User: The target is a bacterial DNA-binding protein with this sequence: MSEAIQLVPNKWVSEEVLMAITGLTKNAIKSAREKSWMEGREYRHYSGDCQPKDNSPILYNRHEVDNWVERQRPAIPRQKSA

The starting minibinder is: SYYYDVDLSDYSVPQAYRQLRRIKRQAGSLSPETIIDKLEYLRYIIEHLARRNPNSERVRRLIRYFRRLVAAVLQ

Modelled complex:
């Protein structure tokens, strides 16, 4: 048996799994969801009856989150307010 | 080859309007790059809806709204 069993996460993962595989913090995920991410692209709500509401739990598309990271601009020095 | 790794089979005209209205509300607080990124996704969605519904007046109205919104937020 190989030294590692290869496990492939689902495309849609929980917040906890997303944090573990990407290194993003909970606050970074919330901020991205509010500012940068689009429902249906990086995240979606779900419910048992397939009719989720705004407060239903959320799953994340790990592939599209990776695409978002690839689109990050190079870091620039922080500018302090005048 | 894919622009996005998403399944659009359930996407609808009302959902596209909701996302466009959200972008309109956020436009003053988002960078131009973020706005363009969101609008590119919605263009991809709208093209999908148009291919699926080639003679839909609802989709034609959505396209007109999209174009007006792009002009308004990206000037």
């Amino acid at each position: 048996m190989s030294e590692a069993i290869q496990l492939v996460p689902n495309k849609w993962v929980s917040e906890e799994v997303l944090m573990a595989i990407t290194g993003l913090t909970k606050n970074a995920i919330k901020s991205a969801r509010e500012k940068s991410w689009m429902e249906g692209r990086e995240y979606r709500h779900y419910s048992g009856d397939c009719q989720p509401k705004d407060n239903s739990p959320i799953l994340y598309n790990r592939h599209e989150v990776d695409n978002w990271v690839e689109r990050q601009r190079p870091a620039i020095p922080r500018q302090k307010s005048a | 080859s894919y622009y996005y790794d998403v399944d659009l089979s359930d996407y609808s005209v009302p959902q596209a309007y909701r996302q466009l209205r959200r972008i309109k509300r956020q436009a003053g607080s988002l960078s131009p790059e973020t706005i363009i990124d969101k609008l590119e996704y919605l263009r991809y969605i709208i093209e999908h809806l148009a291919r699926r519904n080639p003679n839909s007046e609802r989709v034609r109205r959505l396209i007109r709204y999209f174009r007006r919104l792009v002009a308004a937020v990206l000037q």

All structures and binding effects here are computed, not measured. What does D10A do to the binder?

Expert: Computed binding is essentially unchanged, so the starting design remains the current lead. The binder's loop residue Asp10 has no steady target contact, and Ala10 only grazes the target's Arg44.

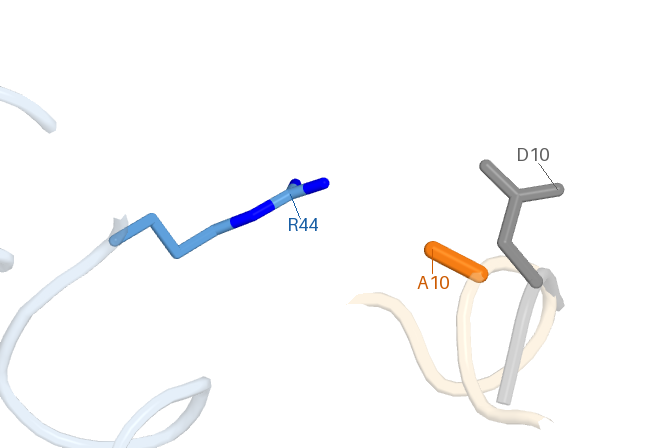
D10A near the target's Arg44, with the old side chain gray, the new one orange and target residues blue. The close-ups each come from a single predicted structure, whose polar contacts are dashed; the text goes by what most predictions agree on, which may be fewer bonds.

User: What about E33Q with K38R?

Expert: The pair is predicted to impair binding and is dropped. In the binder's second helix, Gln33 replaces a salt bridge to the target's Arg73 with a hydrogen bond. Lys38 hydrogen-bonds to the target's backbone at Lys35 and Trp37 and packs against Ser36 and Met38, whereas arginine keeps only the Trp37 and Met38 contacts. Other contacts shift too, and neither substitution can be singled out.

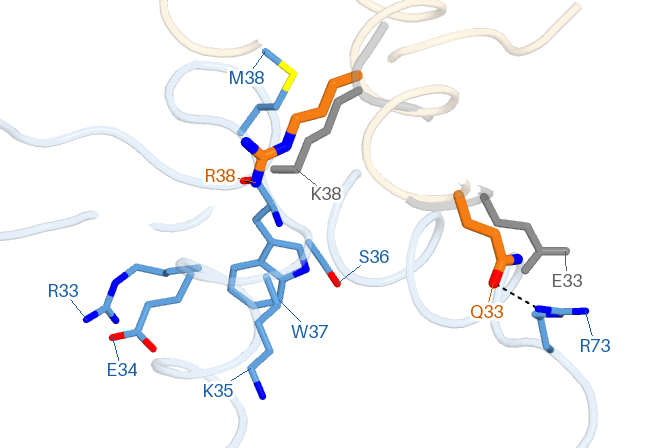
E33Q and K38R with the target's Lys35, Ser36, Trp37, Met38 and Arg73.

User: And L30R?

Expert: Computed binding goes down, and the current lead stands. The binder's loop residue Leu30 rests against the target's Lys35, while the variant has no reliable pose. Arginine may be repelled by that lysine's positive charge.

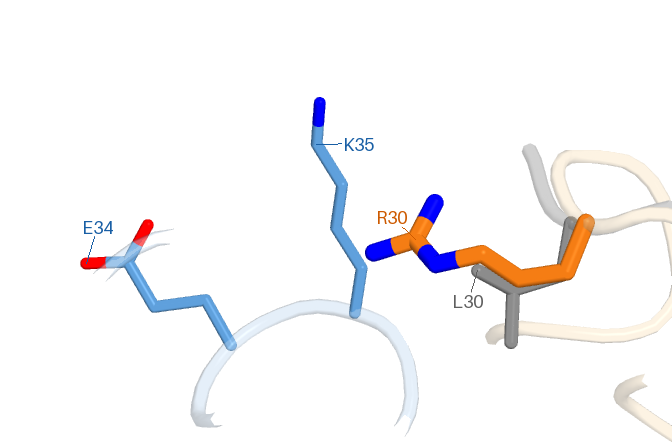
L30R beside the target's Glu34 and Lys35.

User: How does D37I fare?

Expert: It is predicted to diminish binding sharply and is discarded. Asp37, in the binder's second helix, forms salt bridges with the target's Arg41 and Arg71. Isoleucine cannot pair with either charge, which probably explains why no dependable pose emerges.

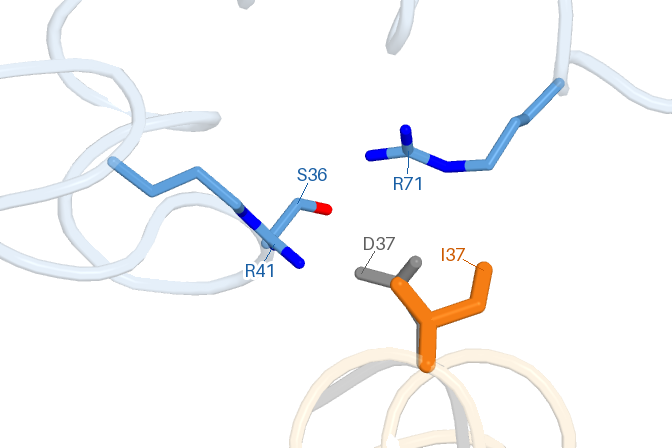
D37I laid onto the earlier design's pose, near the target's Arg41 and Arg71.

User: What happens with Y41F and I45V?

Expert: Together they are predicted to improve binding, and this variant becomes the current lead. Both sit in the binder's second helix. Phe41 loses tyrosine's hydrogen bond to the target's Gly40 backbone but still packs against Met38 and Arg41, so the hydroxyl seems dispensable. Position 45 has no steady contact either way. The binder's Tyr11 and Arg22 gain hydrogen bonds to the target's backbone, but these also appear with D10A, so they may not explain the gain.

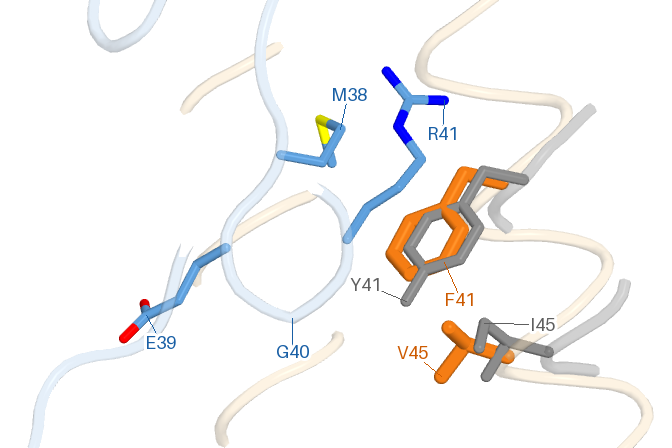
Y41F and I45V with the target's Met38, Gly40 and Arg41.

User: What does K38A do?

Expert: It is computed to be unfavorable, so Lys38 stays. Alanine still touches the target's Met38 but gives up Ser36 and both hydrogen bonds to the backbone. The binder's Arg22 also loses its bonds to the target's Glu34 and Tyr43, while gaining one to Trp37. Lysine's reach and charged tip appear to matter.

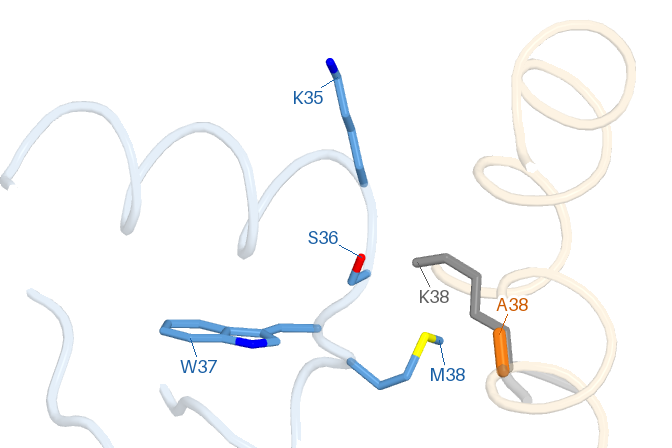
K38A with the target's Lys35, Ser36, Trp37 and Met38.

User: And V6Q?

Expert: Predicted binding drops, and Val6 is retained. In this binder loop, glutamine keeps valine's packing against the target's Arg41 and adds a hydrogen bond to Glu64. However, the binder's Tyr4 loses contact with both, and the Asp5 backbone loses its bond to the target's Asn61. The longer side chain may displace its neighbors.

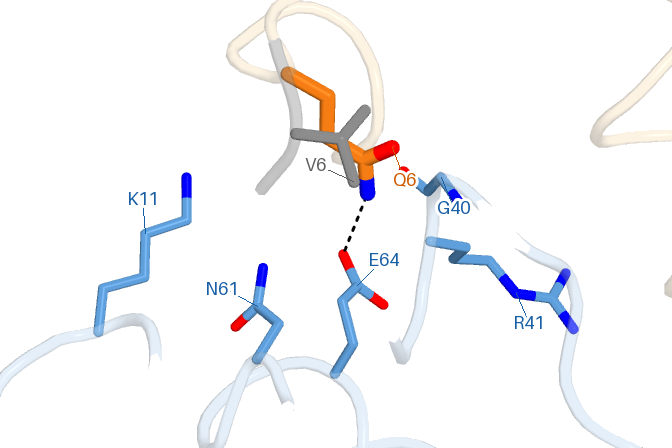
V6Q with the target's Arg41, Asn61 and Glu64.

User: What about Q26E with F41R?

Expert: Computed binding falls steeply, with no trustworthy pose, and the pair is dropped. Gln26, in the binder's first helix, hydrogen-bonds to the target's Glu34 backbone, a donor role glutamate cannot fill. Replacing the binder's Phe41 puts a positive charge where a ring packed against the target's Met38 and Arg41. Either could be responsible.

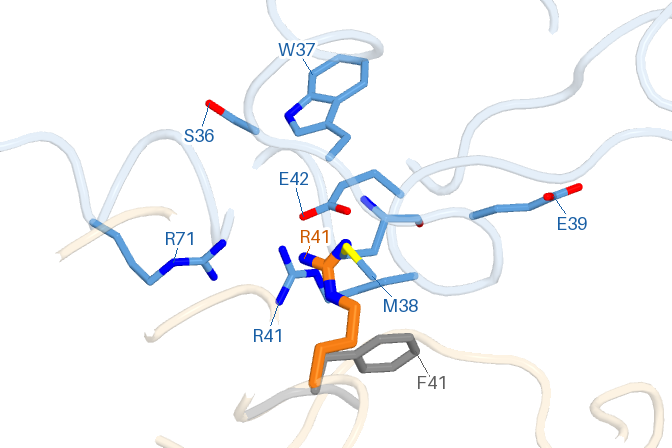
F41R laid onto the earlier design's pose, near the target's Met38 and Arg41.

User: What does D10A do on the current lead?

Expert: Here it is predicted to boost binding, so it joins Y41F and I45V in the current lead. Both aspartate and alanine merely brush the target's Arg44, while the binder's Asp5 gains packing against the target's His63. That may help, though the contacts do not clearly explain why the same substitution was neutral earlier.

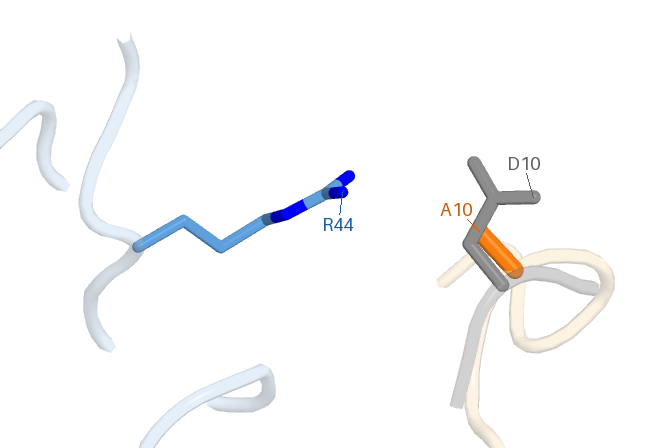
D10A near the target's Arg44.

User: How about Y4A with K38E?

Expert: The pair is computed to be highly unfavorable and is left behind, with no reliable pose. The binder's loop residue Tyr4 packs against the target's Arg41 and Glu64, a surface alanine can hardly cover. Glutamate cannot donate the hydrogen bonds Lys38 makes to the target's backbone. Both losses plausibly contribute.

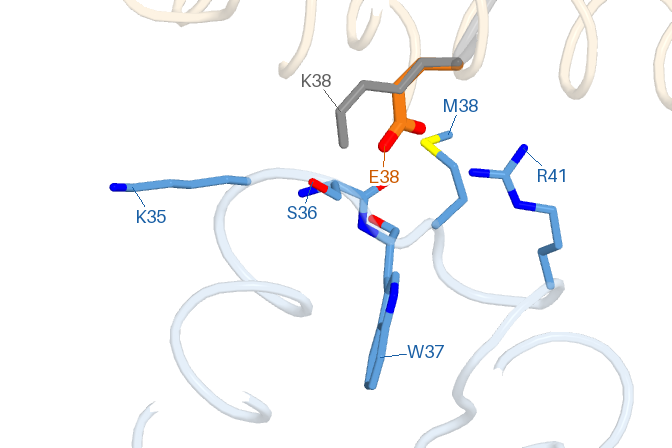
K38E laid onto the earlier design's pose, near the target's Lys35, Trp37 and Met38.

User: And Y3K with P32R?

Expert: Computed binding goes up, and both are carried into the current lead. Neither binder position, 3 in a loop or 32 in the second helix, touches the target steadily before or after. The contacts therefore do not explain the gain, and neither substitution can take sole credit.

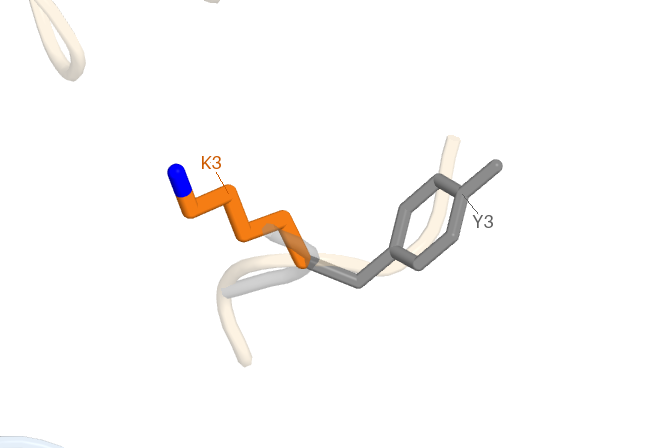
Y3K, with no target residue close enough to be drawn.

User: What happens with R18A and K38L?

Expert: They are predicted to impair binding severely and are not kept. Position 18, in the binder's first helix, has no steady contact either way. Leu38 preserves packing against the target's Ser36 and Met38 but loses both hydrogen bonds to the backbone. As with K38A, packing alone seems insufficient, although R18A may contribute.

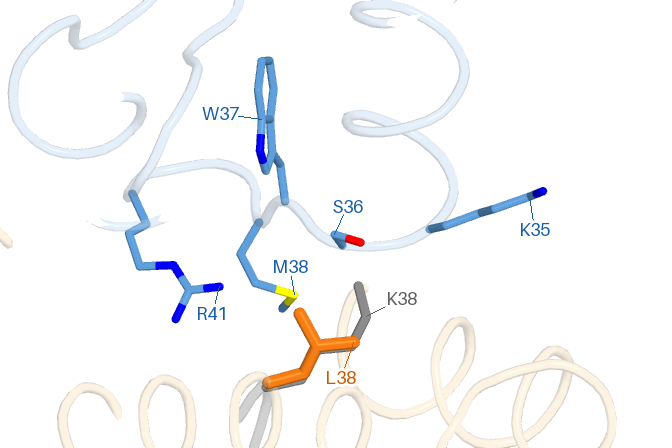
K38L with the target's Lys35, Ser36, Trp37 and Met38.

User: What about V6L with Q26Y?

Expert: Predicted binding declines sharply, leaving the current lead in place. Leu6 still meets the target's Arg41, but the binder's Tyr4 loses the target's Glu64, and Asp5 loses its hydrogen bonds to Asn61 and His63. This echoes V6Q, suggesting that longer side chains disturb the loop. Tyr26 also forfeits glutamine's bond to the target's Glu34, so the cost may be shared.

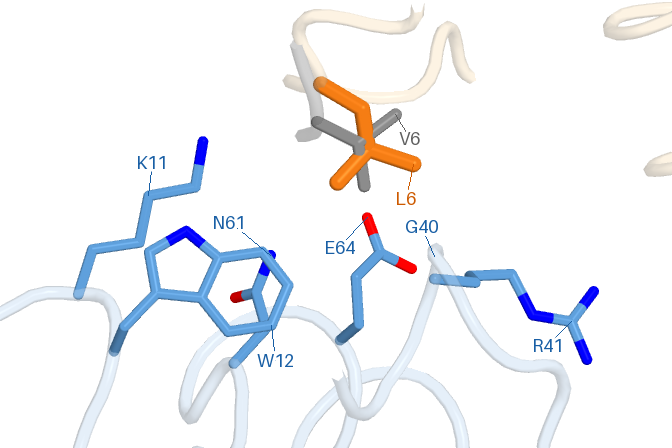
V6L with the target's Arg41, Asn61 and Glu64.

User: How do R22W and K38H fare?

Expert: They are predicted to diminish binding greatly and are discarded, with no dependable pose. Arg22, in the binder's first helix, hydrogen-bonds to the target's Tyr43 and to the backbone of Arg33 and Glu34, a network tryptophan is unlikely to reproduce. Histidine probably lacks the reach of Lys38. Their effects cannot be separated.

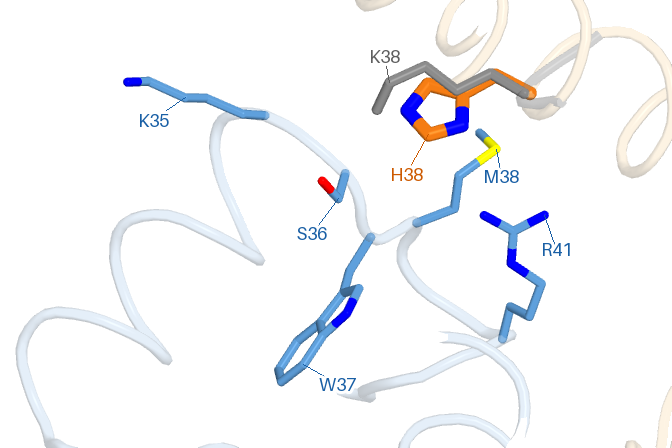
K38H with the target's Lys35, Ser36, Trp37 and Met38.

User: And A16V?

Expert: It is computed to be unfavorable, so Ala16 stays. Neither side chain, in the binder's first helix, contacts the target steadily, so the contacts offer no explanation. Valine's lower helix propensity is one possibility.

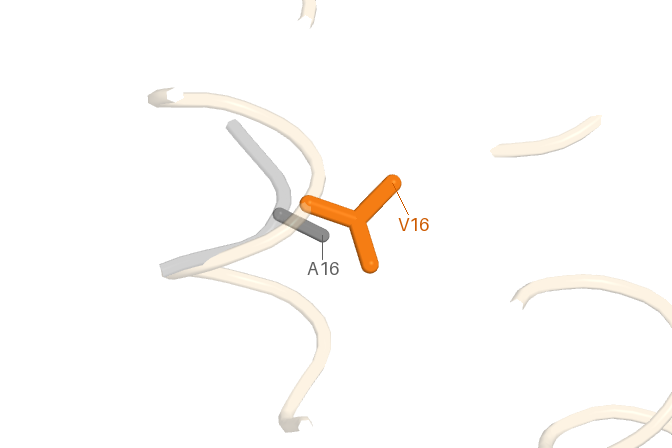
A16V, with no target residue close enough to be drawn.

User: What does E33A do?

Expert: Computed binding holds about level, and the current lead is unchanged. The binder's Glu33 packs against and forms a salt bridge with the target's Arg73, which alanine only grazes. That bridge seems dispensable, hinting that K38R was the costlier partner of E33Q, though neither appears alone.

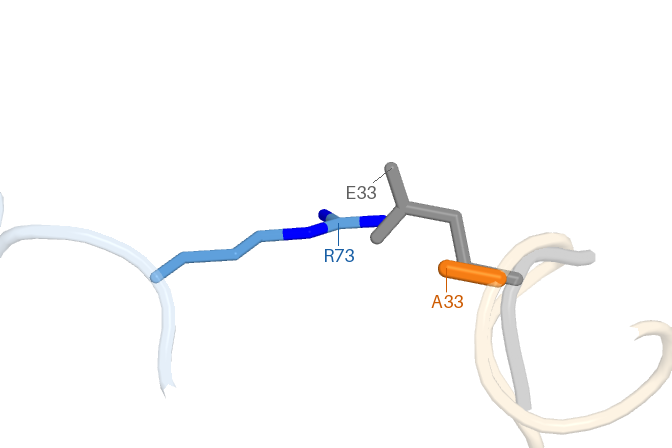
E33A beside the target's Arg73.

User: Which design is best overall, and what does this target want?

Expert: The best design carries Y3K, D10A, P32R, Y41F and I45V, and is predicted to bind far better than the start: SYKYDVDLSAYSVPQAYRQLRRIKRQAGSLSRETIIDKLEFLRYVIEHLARRNPNSERVRRLIRYFRRLVAAVLQ

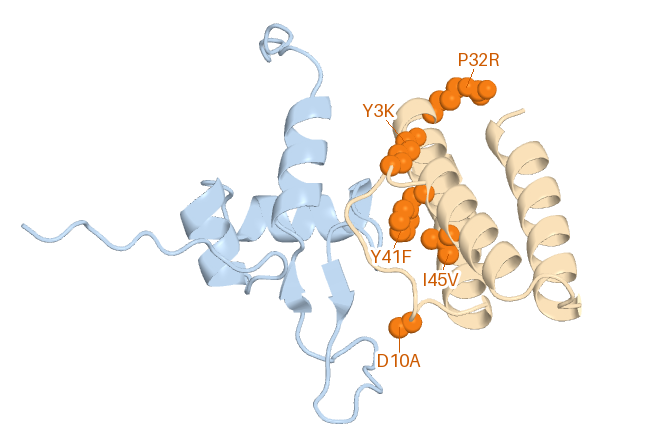
The final complex, target pale blue and binder pale orange, with side chains that differ from the start as orange spheres.

The predictions favor keeping the binder's Asp37 against the target's Arg41 and Arg71, and Lys38 donating hydrogen bonds to the backbone of Lys35 and Trp37. They also favor Leu30 against the target's Lys35 and a compact Val6 beside Tyr4 and Asp5, in the binder loop that meets the target's Lys11, Arg41 and Asn61 to Glu64 region.

With less certainty, since they change only in pairs, the predictions favor hydrogen-bond donors at the binder's Arg22 and Gln26, and aromatic rings at positions 4 and 41, the latter against the target's Met38 and Arg41. The binder's Glu33 appears optional.

They argue against removing the charge at binder position 37, replacing Lys38, lengthening Val6, or introducing arginine at 30 or valine at 16. The predicted gains come from variants that preserve the main contacts and mostly alter positions with little or no target contact.